User: The target is PqqD, the pyrroloquinoline quinone biosynthesis peptide chaperone from Pseudomonadota.

Target sequence: MSAAPSLAPQVRLRHDAARGQWVLLAPERVVVLDEVAHAILSRLDGRTTIDGIAAALAREYEAPPAEIAADVREALEDLHRKGLVRL

Starting nanobody: EVQLVESGGGVVQPGGSLRLSCAASGFAFSLHTFYWYRQAAGIERELIAAIDRDGNTGYVDSVKGRFTISRDNSENTMYLQMNSLRAEDTGLYYCARANLLFIVGPGDVDGFLSWGQGTLVTVSS

The two are predicted to dock like this:
Amino acid sequence: MSAAPSLAPQVRLRHDAARGQWVLLAPERVVVLDEVAHAILSRLDGRTTIDGIAAALAREYEAPPAEIAADVREALEDLHRKGLVRL
Amino acid sequence: EVQLVESGGGVVQPGGSLRLSCAASGFAFSLHTFYWYRQAAGIERELIAAIDRDGNTGYVDSVKGRFTISRDNSENTMYLQMNSLRAEDTGLYYCARANLLFIVGPGDVDGFLSWGQGTLVTVSS
Repeated sequence: MSAAPSLAPQVRLRHDAARGQWVLLAPERVVVLDEVAHAILSRLDGRTTIDGIAAALAREYEAPPAEIAADVREALEDLHRKGLVRL
Repeated sequence: EVQLVESGGGVVQPGGSLRLSCAASGFAFSLHTFYWYRQAAGIERELIAAIDRDGNTGYVDSVKGRFTISRDNSENTMYLQMNSLRAEDTGLYYCARANLLFIVGPGDVDGFLSWGQGTLVTVSS
């Protein structure tokens, strides 16, 4: 499992300074992100594996890397089905 | 594998109390928002309580002041303490977990939640 996910080409990550929040911008929607969602999505550079993302989150949050990797895969597969992430 | 297992349901008289548990495994419990839903016969599932990863809670008006949602991250378990139970509280109670990218909202439930099997609560005289 060496997938290195990236945002779809039409999707952007943007900081909305007026509201103090991060958003994911897509052609037909804006998704407001919490801290963990932003931490995951900001690492989607097409070169960092899901395991690499999980290791970074494990340092920042108190959770085992294997459980975080499963969580990240589930969430990114959901966004992939919605056309927002390339796996 | 992701598992959510509810327990603690049963038969209780009006005015009584029950404590429901939701034991979780297979995911990073401390990072997720959790919900309790209930479903009475012939009615769609309704959200009744939520707790985010920082411990902030929310309730619908019909249970406010009677039910308390809580979490114990060291035990990977969420709870619902139900006091002053009424006949209209009868139903199947489900715990639910949002995935990590789900933006919390009371009406946005079906595409981003994992569910338990439910535990039955019957309030009858």

Model: All the structures and outcomes here are computed predictions about the binding interface, not measurements.

User: The first trial is L31→I/L101→K, numbering sequentially along each chain. The binder's L31, in CDR1, touches target Y61 and I68, while L101, in CDR3, sits among target A37, I40, L41, A75 and L79. Is the prediction a stronger binder, a weaker binder or no change?

Model: A far weaker predicted binder, with no reliable placement on the target, so the starting design remains the template. Burying a charged lysine among nonpolar side chains is probably costly, but the two swaps aren't separated.

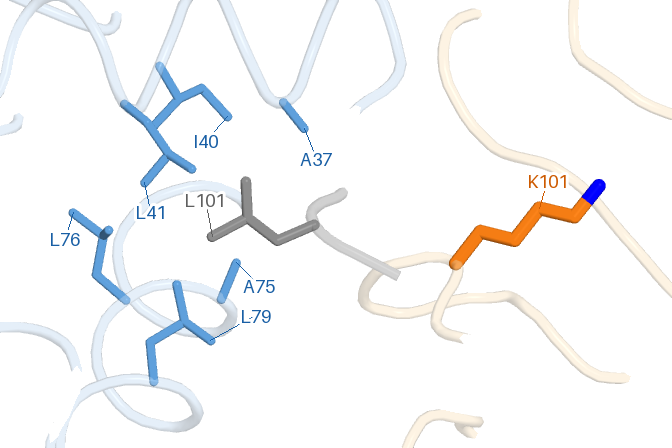
L101→K beside target A37, I40, L41, A75 and L79, with the old side chain gray, the new one orange and target residues blue. In every panel, a dashed line is a polar contact in that particular model; the text counts only contacts that most of the models share.

User: Should I expect L31→Y/F112→L to leave binding intact, or change it? Besides L31, this replaces a CDR3 ring lying against target D78 and K82.

Model: Expect a large change for the worse. The variant's pose is uncertain. Tyrosine may crowd the space that leucine fills, or the ring at 112 may be missed.

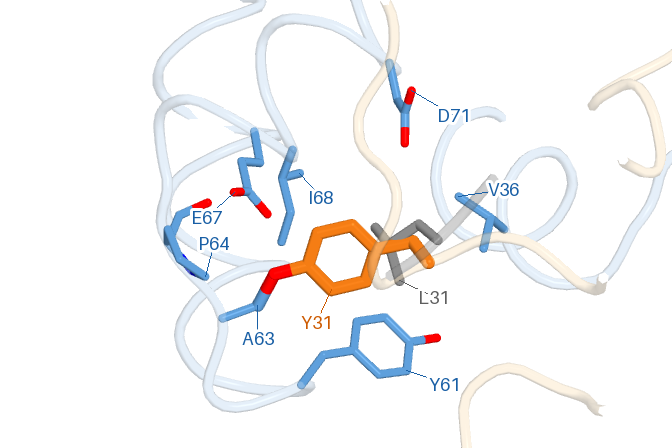
L31→Y with target V36, Y61, E67 and I68.

User: In CDR1, F27 only grazes target E67 and D71. Does F27→N make the association less stable?

Model: Yes, it is predicted to be much less stable, and no convincing complex forms. Such faint contacts don't explain the loss. Perhaps the ring supports the shape of CDR1 in a way that small, polar asparagine cannot.

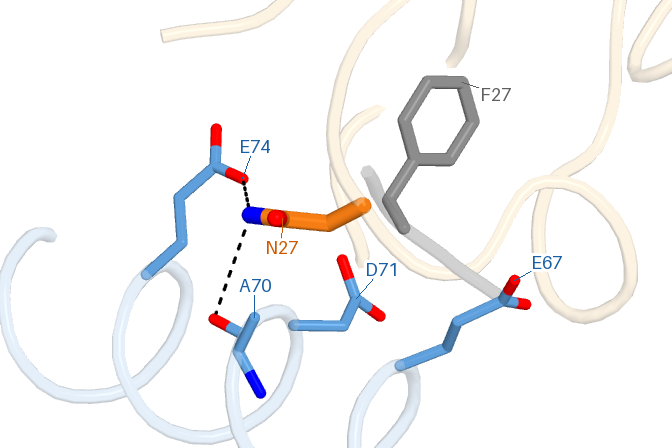
F27→N with target E67, A70, D71 and E74.

User: G105, in CDR3, has no consistent contact with the target. Sort G105→I into stronger, weaker or unchanged.

Model: Predicted binding is about unchanged, and the swap isn't kept. The isoleucine brushes target R29 and V31, probably burying too little surface to matter.

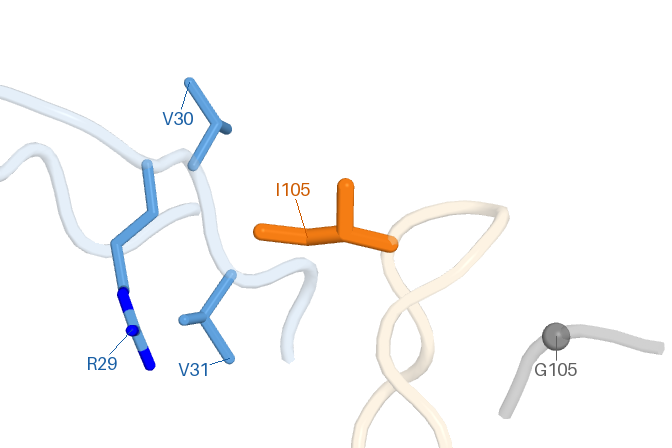
G105→I with target R29, V30 and V31.

User: Would L31→Y alone, next to target Y61 and I68, preserve binding or alter it?

Model: It sharply worsens predicted binding and leaves no dependable pose. This swap could therefore account for the earlier loss with F112→L. The site seems to suit leucine better than a larger, rigid ring with a polar tip.

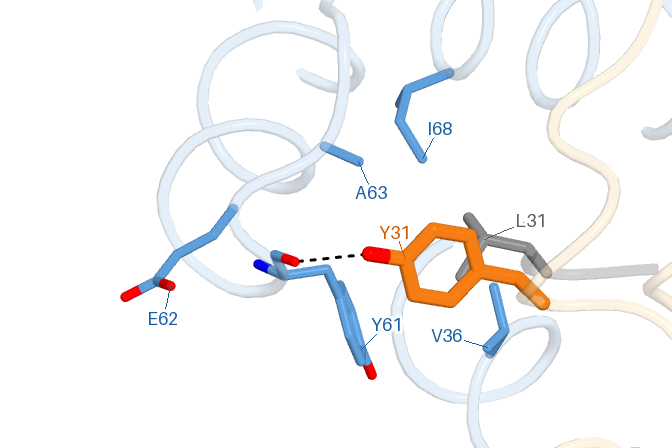
L31→Y with target V36, Y61, A63 and I68.

User: In CDR3, N99 touches target A75, and F112 touches target D78 and K82. Does N99→G/F112→Y destabilize the complex?

Model: No, computed stability is about the same, and the template stays. G99 has no lasting target contact, while Y112 retains only D78. The lost contacts look dispensable, unless the swaps offset each other.

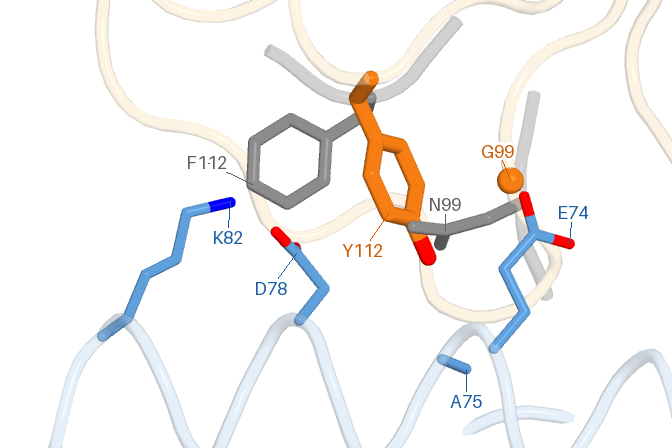
N99→G/F112→Y with target E74, A75, D78 and K82.

User: R53, in CDR2, forms a salt bridge with target D34 and touches V36. L100, in CDR3, rests against target V36, I40 and D71. Is R53→E/L100→I stronger, weaker or no different?

Model: Much weaker, by prediction, with no trustworthy docking. Glutamate would replace attraction to D34 with repulsion, and isoleucine's branch near the backbone may fit poorly. Either could be responsible.

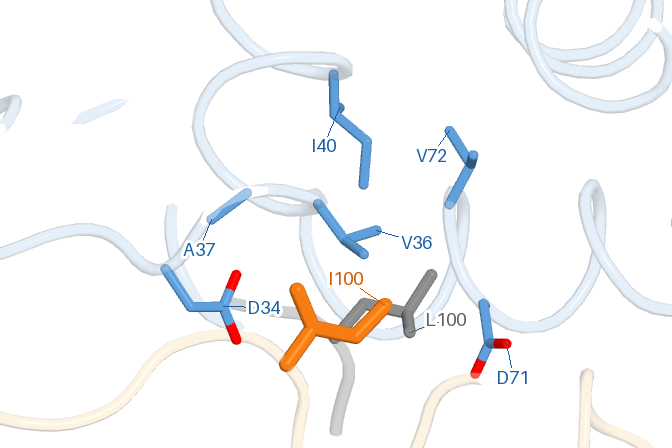
L100→I with target D34, V36, I40 and D71.

User: Should I expect L101→F to change binding? This is the leucine among target A37, I40, L41, A75 and L79.

Model: Yes, expect a change for the better, and this becomes the template. The pose shifts, placing F101 against target V31, L33, A75, D78 and L79. Binder L100 and F102 gain backbone-to-backbone hydrogen bonds with target D34 and V32, respectively, and binder R53 gains a salt bridge to E35.

In exchange, the binder loses R53's contact with V36, R97's salt bridge to D71 and F112's contact with D78. The ring plausibly reseats CDR3 so that it pairs with the target's strand.

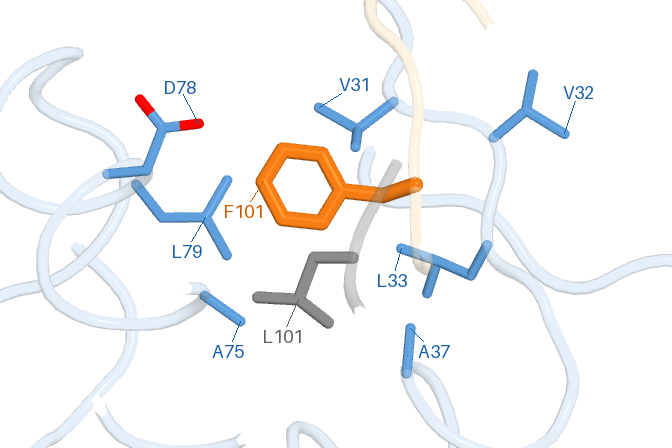
L101→F with target V31, L33, A75, D78 and L79.

User: Binder G105 now skims target E28 and R29, and its neighbor P106 leans on E28. Does G105→I/P106→D make the association less stable?

Model: No, the modelled association becomes more stable, and both swaps join the template. I105 lies against R29, while D106 makes no regular contact. Binder D110 loses a salt bridge to target K82 but also escapes the like charge of D78. The added packing or reduced repulsion may help. G105→I alone is neutral in the earlier pose, so neither swap can take sole credit in this one.

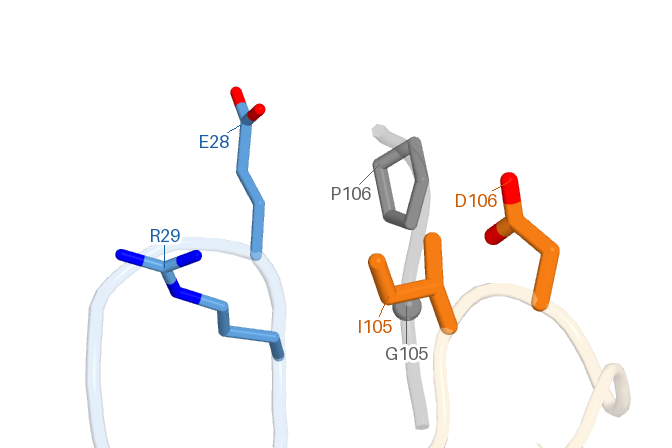
G105→I/P106→D with target E28 and R29.

User: G26, in CDR1, hardly reaches target A70. V104, in CDR3, shares a backbone hydrogen bond with target V30. Where does G26→M/V104→L fall: stronger, weaker or unchanged?

Model: Far weaker in the prediction, which cannot place the binder reliably. CDR1 may need glycine's flexibility, and leucine favors an extended strand less than valine does. Their shares are unknown.

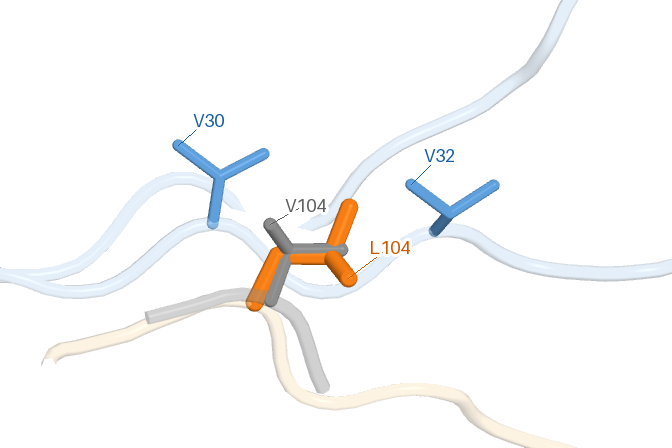
V104→L with target V30 and V32.

User: A28, in CDR1, touches target E67 and I68, and its backbone hydrogen-bonds to D71. Does A28→S/V104→L leave binding intact?

Model: No, predicted binding gets much worse. S28 keeps the backbone bond and adds another hydrogen bond to D71. However, L104 loses its bond to target V30 and only grazes V30 and V32, while binder I103 loses contact with target R29. Both trials containing V104→L fare badly, suggesting disturbed strand pairing, though neither isolates it.

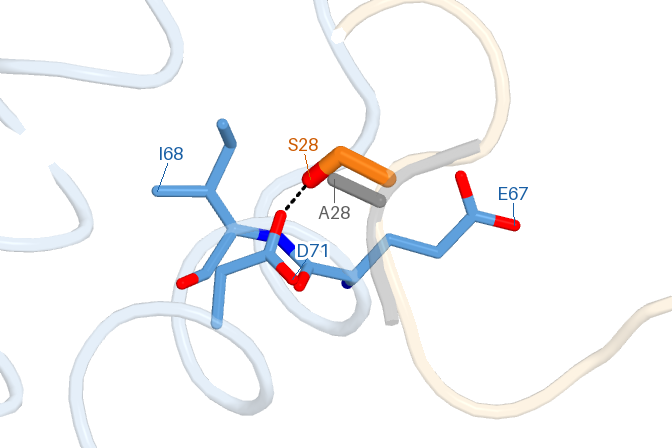
A28→S with target E67, I68 and D71.

User: Binder N99 now only brushes target D34. Does N99→D loosen the association?

Model: Yes, it is predicted to be less stable. D99 still brushes D34. Elsewhere, binder R53 gains packing against target E35, and binder I105 loses it against R29. An extra negative charge near this acidic surface is a plausible cause.

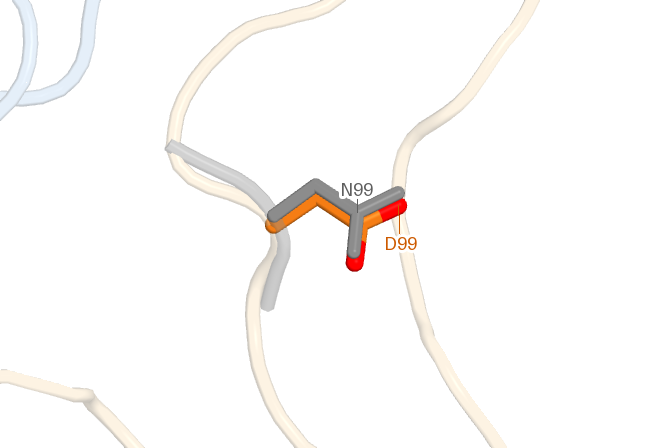
N99→D, with no target residue close enough to draw.

User: Binder F27 lightly touches target E67 and D71, while L31 nestles against target V36, Y61 and I68. Is F27→R/L31→M a stronger binder, a weaker one or neither?

Model: A far weaker one is predicted, with its pose unresolved. As with asparagine, arginine at 27 may remove the ring's support for CDR1, although methionine at 31 could also contribute.

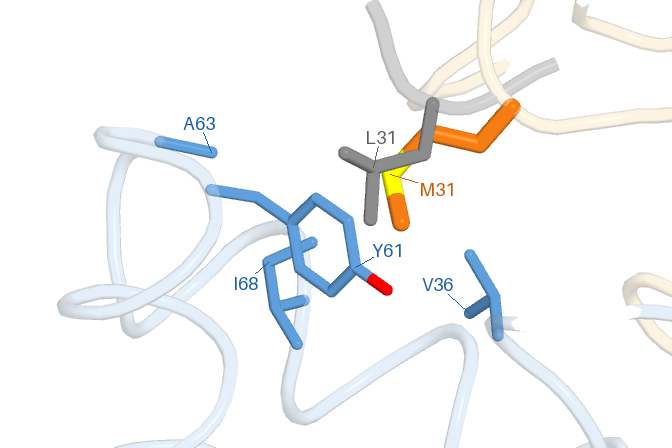
L31→M with target V36, Y61, A63 and I68.

User: Should I expect A28→W to preserve binding or change it? It replaces the small side chain beside target E67 and I68.

Model: Expect it to change for the worse. W28 keeps those contacts and the backbone bond to D71, and also reaches target Y61, A63 and P64. The wider contact doesn't explain the decline, though accommodating so large a ring may strain the loop.

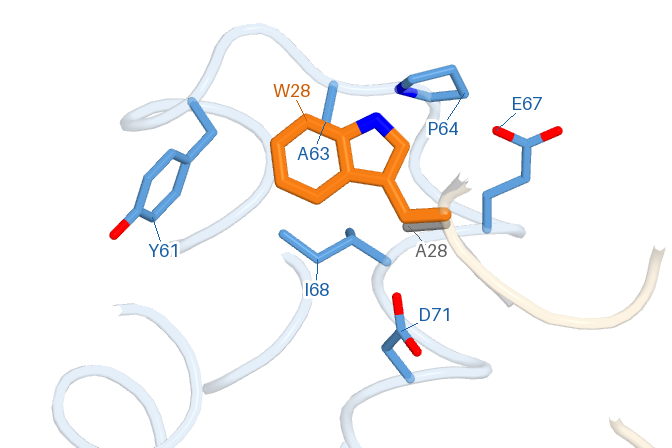
A28→W with target Y61, A63, P64, E67, I68 and D71.

User: Binder F101 contacts target V31, L33, A75, D78 and L79. Does F101→H make the complex less stable?

Model: No, the modelled complex becomes more stable, making this the template. H101 keeps all those contacts except L33 and adds a hydrogen bond to D78, although binder I105 loses its packing against target R29. Histidine probably suits this site because it offers a flat ring to the nonpolar residues and a polar nitrogen to the aspartate.

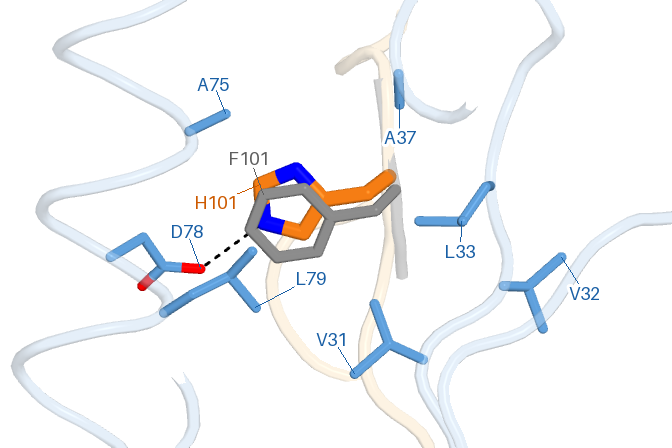
F101→H with target V31, L33, A75, D78 and L79.

User: Sort H101→F/F102→Y into stronger, weaker or unchanged. Binder H101 has that bond to D78, and F102 both touches target V32 and pairs with its backbone.

Model: Predicted binding is much weaker. F101 keeps the packing but loses the hydrogen bond, and Y102 makes the same contacts as before. Undoing the histidine likely explains part of the drop. Its size hints that tyrosine also costs something, for reasons the contacts don't reveal.

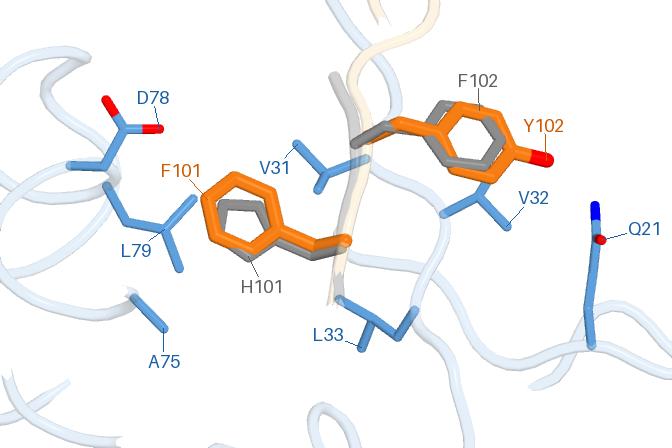
H101→F/F102→Y with target V31, V32, A75, D78 and L79.

User: Would A28→N/F102→M leave binding intact? The alanine sits by target E67, I68 and D71, and the phenylalanine lies along target V32.

Model: No, expected binding falls steeply, and no clear pose emerges. Position 28 may prefer a small nonpolar side chain, and flexible methionine may cover V32 less well than a ring. This trial can't distinguish the two.

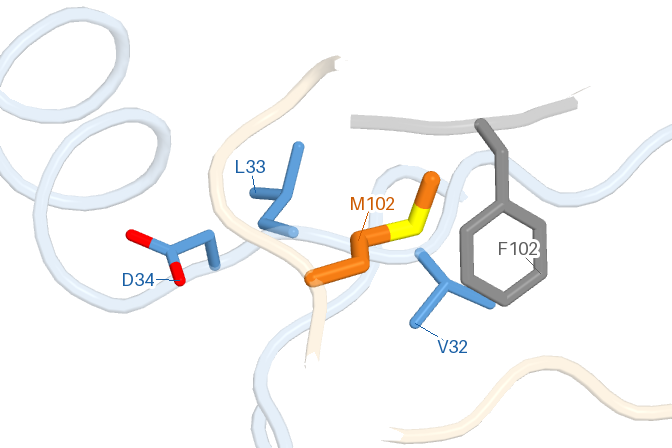
F102→M with target V32, L33 and D34.

User: A98, in CDR3, makes no sustained target contact. Does A98→G make the association less stable?

Model: Yes, far less stable in the prediction. G98 makes no sustained contact either, but binder R53 loses its salt bridge to target D34. The effect is presumably indirect, with glycine loosening the base of CDR3.

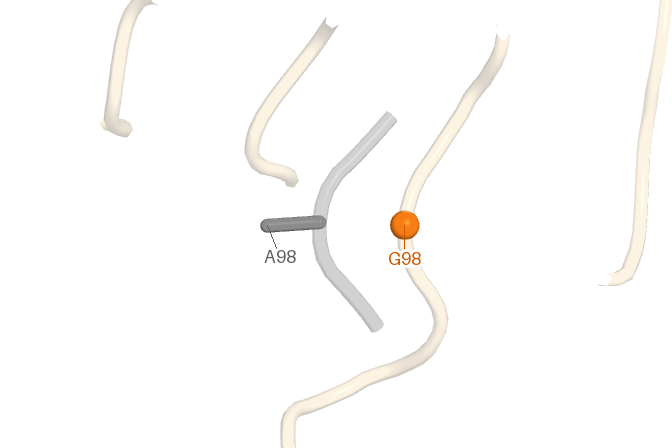
A98→G, with no target residue near enough to show.

User: Which design comes out best overall?

Model: The one carrying L101→H/G105→I/P106→D relative to the start. It is predicted to bind far better than the starting nanobody, and its interface is modelled with confidence.

Final sequence: EVQLVESGGGVVQPGGSLRLSCAASGFAFSLHTFYWYRQAAGIERELIAAIDRDGNTGYVDSVKGRFTISRDNSENTMYLQMNSLRAEDTGLYYCARANLHFIVIDGDVDGFLSWGQGTLVTVSS

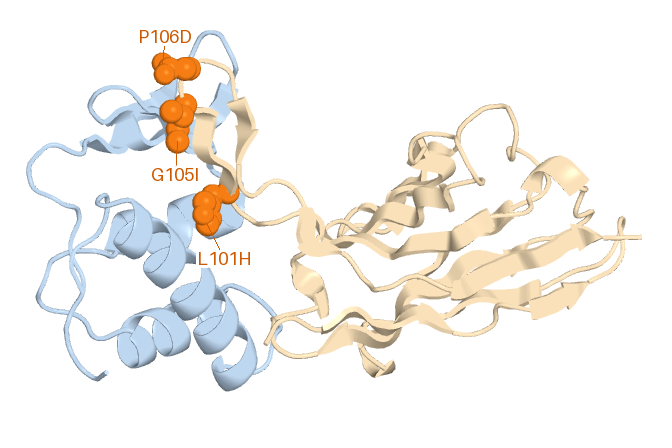
The whole final complex, with the target pale blue, the binder pale orange and the side chains changed by L101→H/G105→I/P106→D as orange spheres.

User: What does this target want from a binder?

Model: The predictions favor a CDR3 that runs along the target's strand, with binder L100, F102 and V104 bonding to the backbones of D34, V32 and V30, and binder I103 resting against V31 and K82. At 101 they favor a ring that fits among target V31, A75 and L79. Histidine, which also bonds to D78, is the best of those tried.

In CDR1, they favor small A28 beside target E67 and I68, aliphatic L31 against V36 and Y61, and aromatic F27, probably as loop support. Charged and polar binder residues complete the interface: R53 pairs with target D34 and E35, R97 with E74, D110 with K82, H32 with D71, and framework N76 with E67.

Single swaps argue against tryptophan at 28, tyrosine at 31 and aspartate at 99. Paired swaps cast less certain doubt on glutamate at 53, lysine at 101, leucine at 104 and replacements for F102. The predictions also favor keeping F27 and A98, where a swap can cost a great deal despite little direct contact with the target.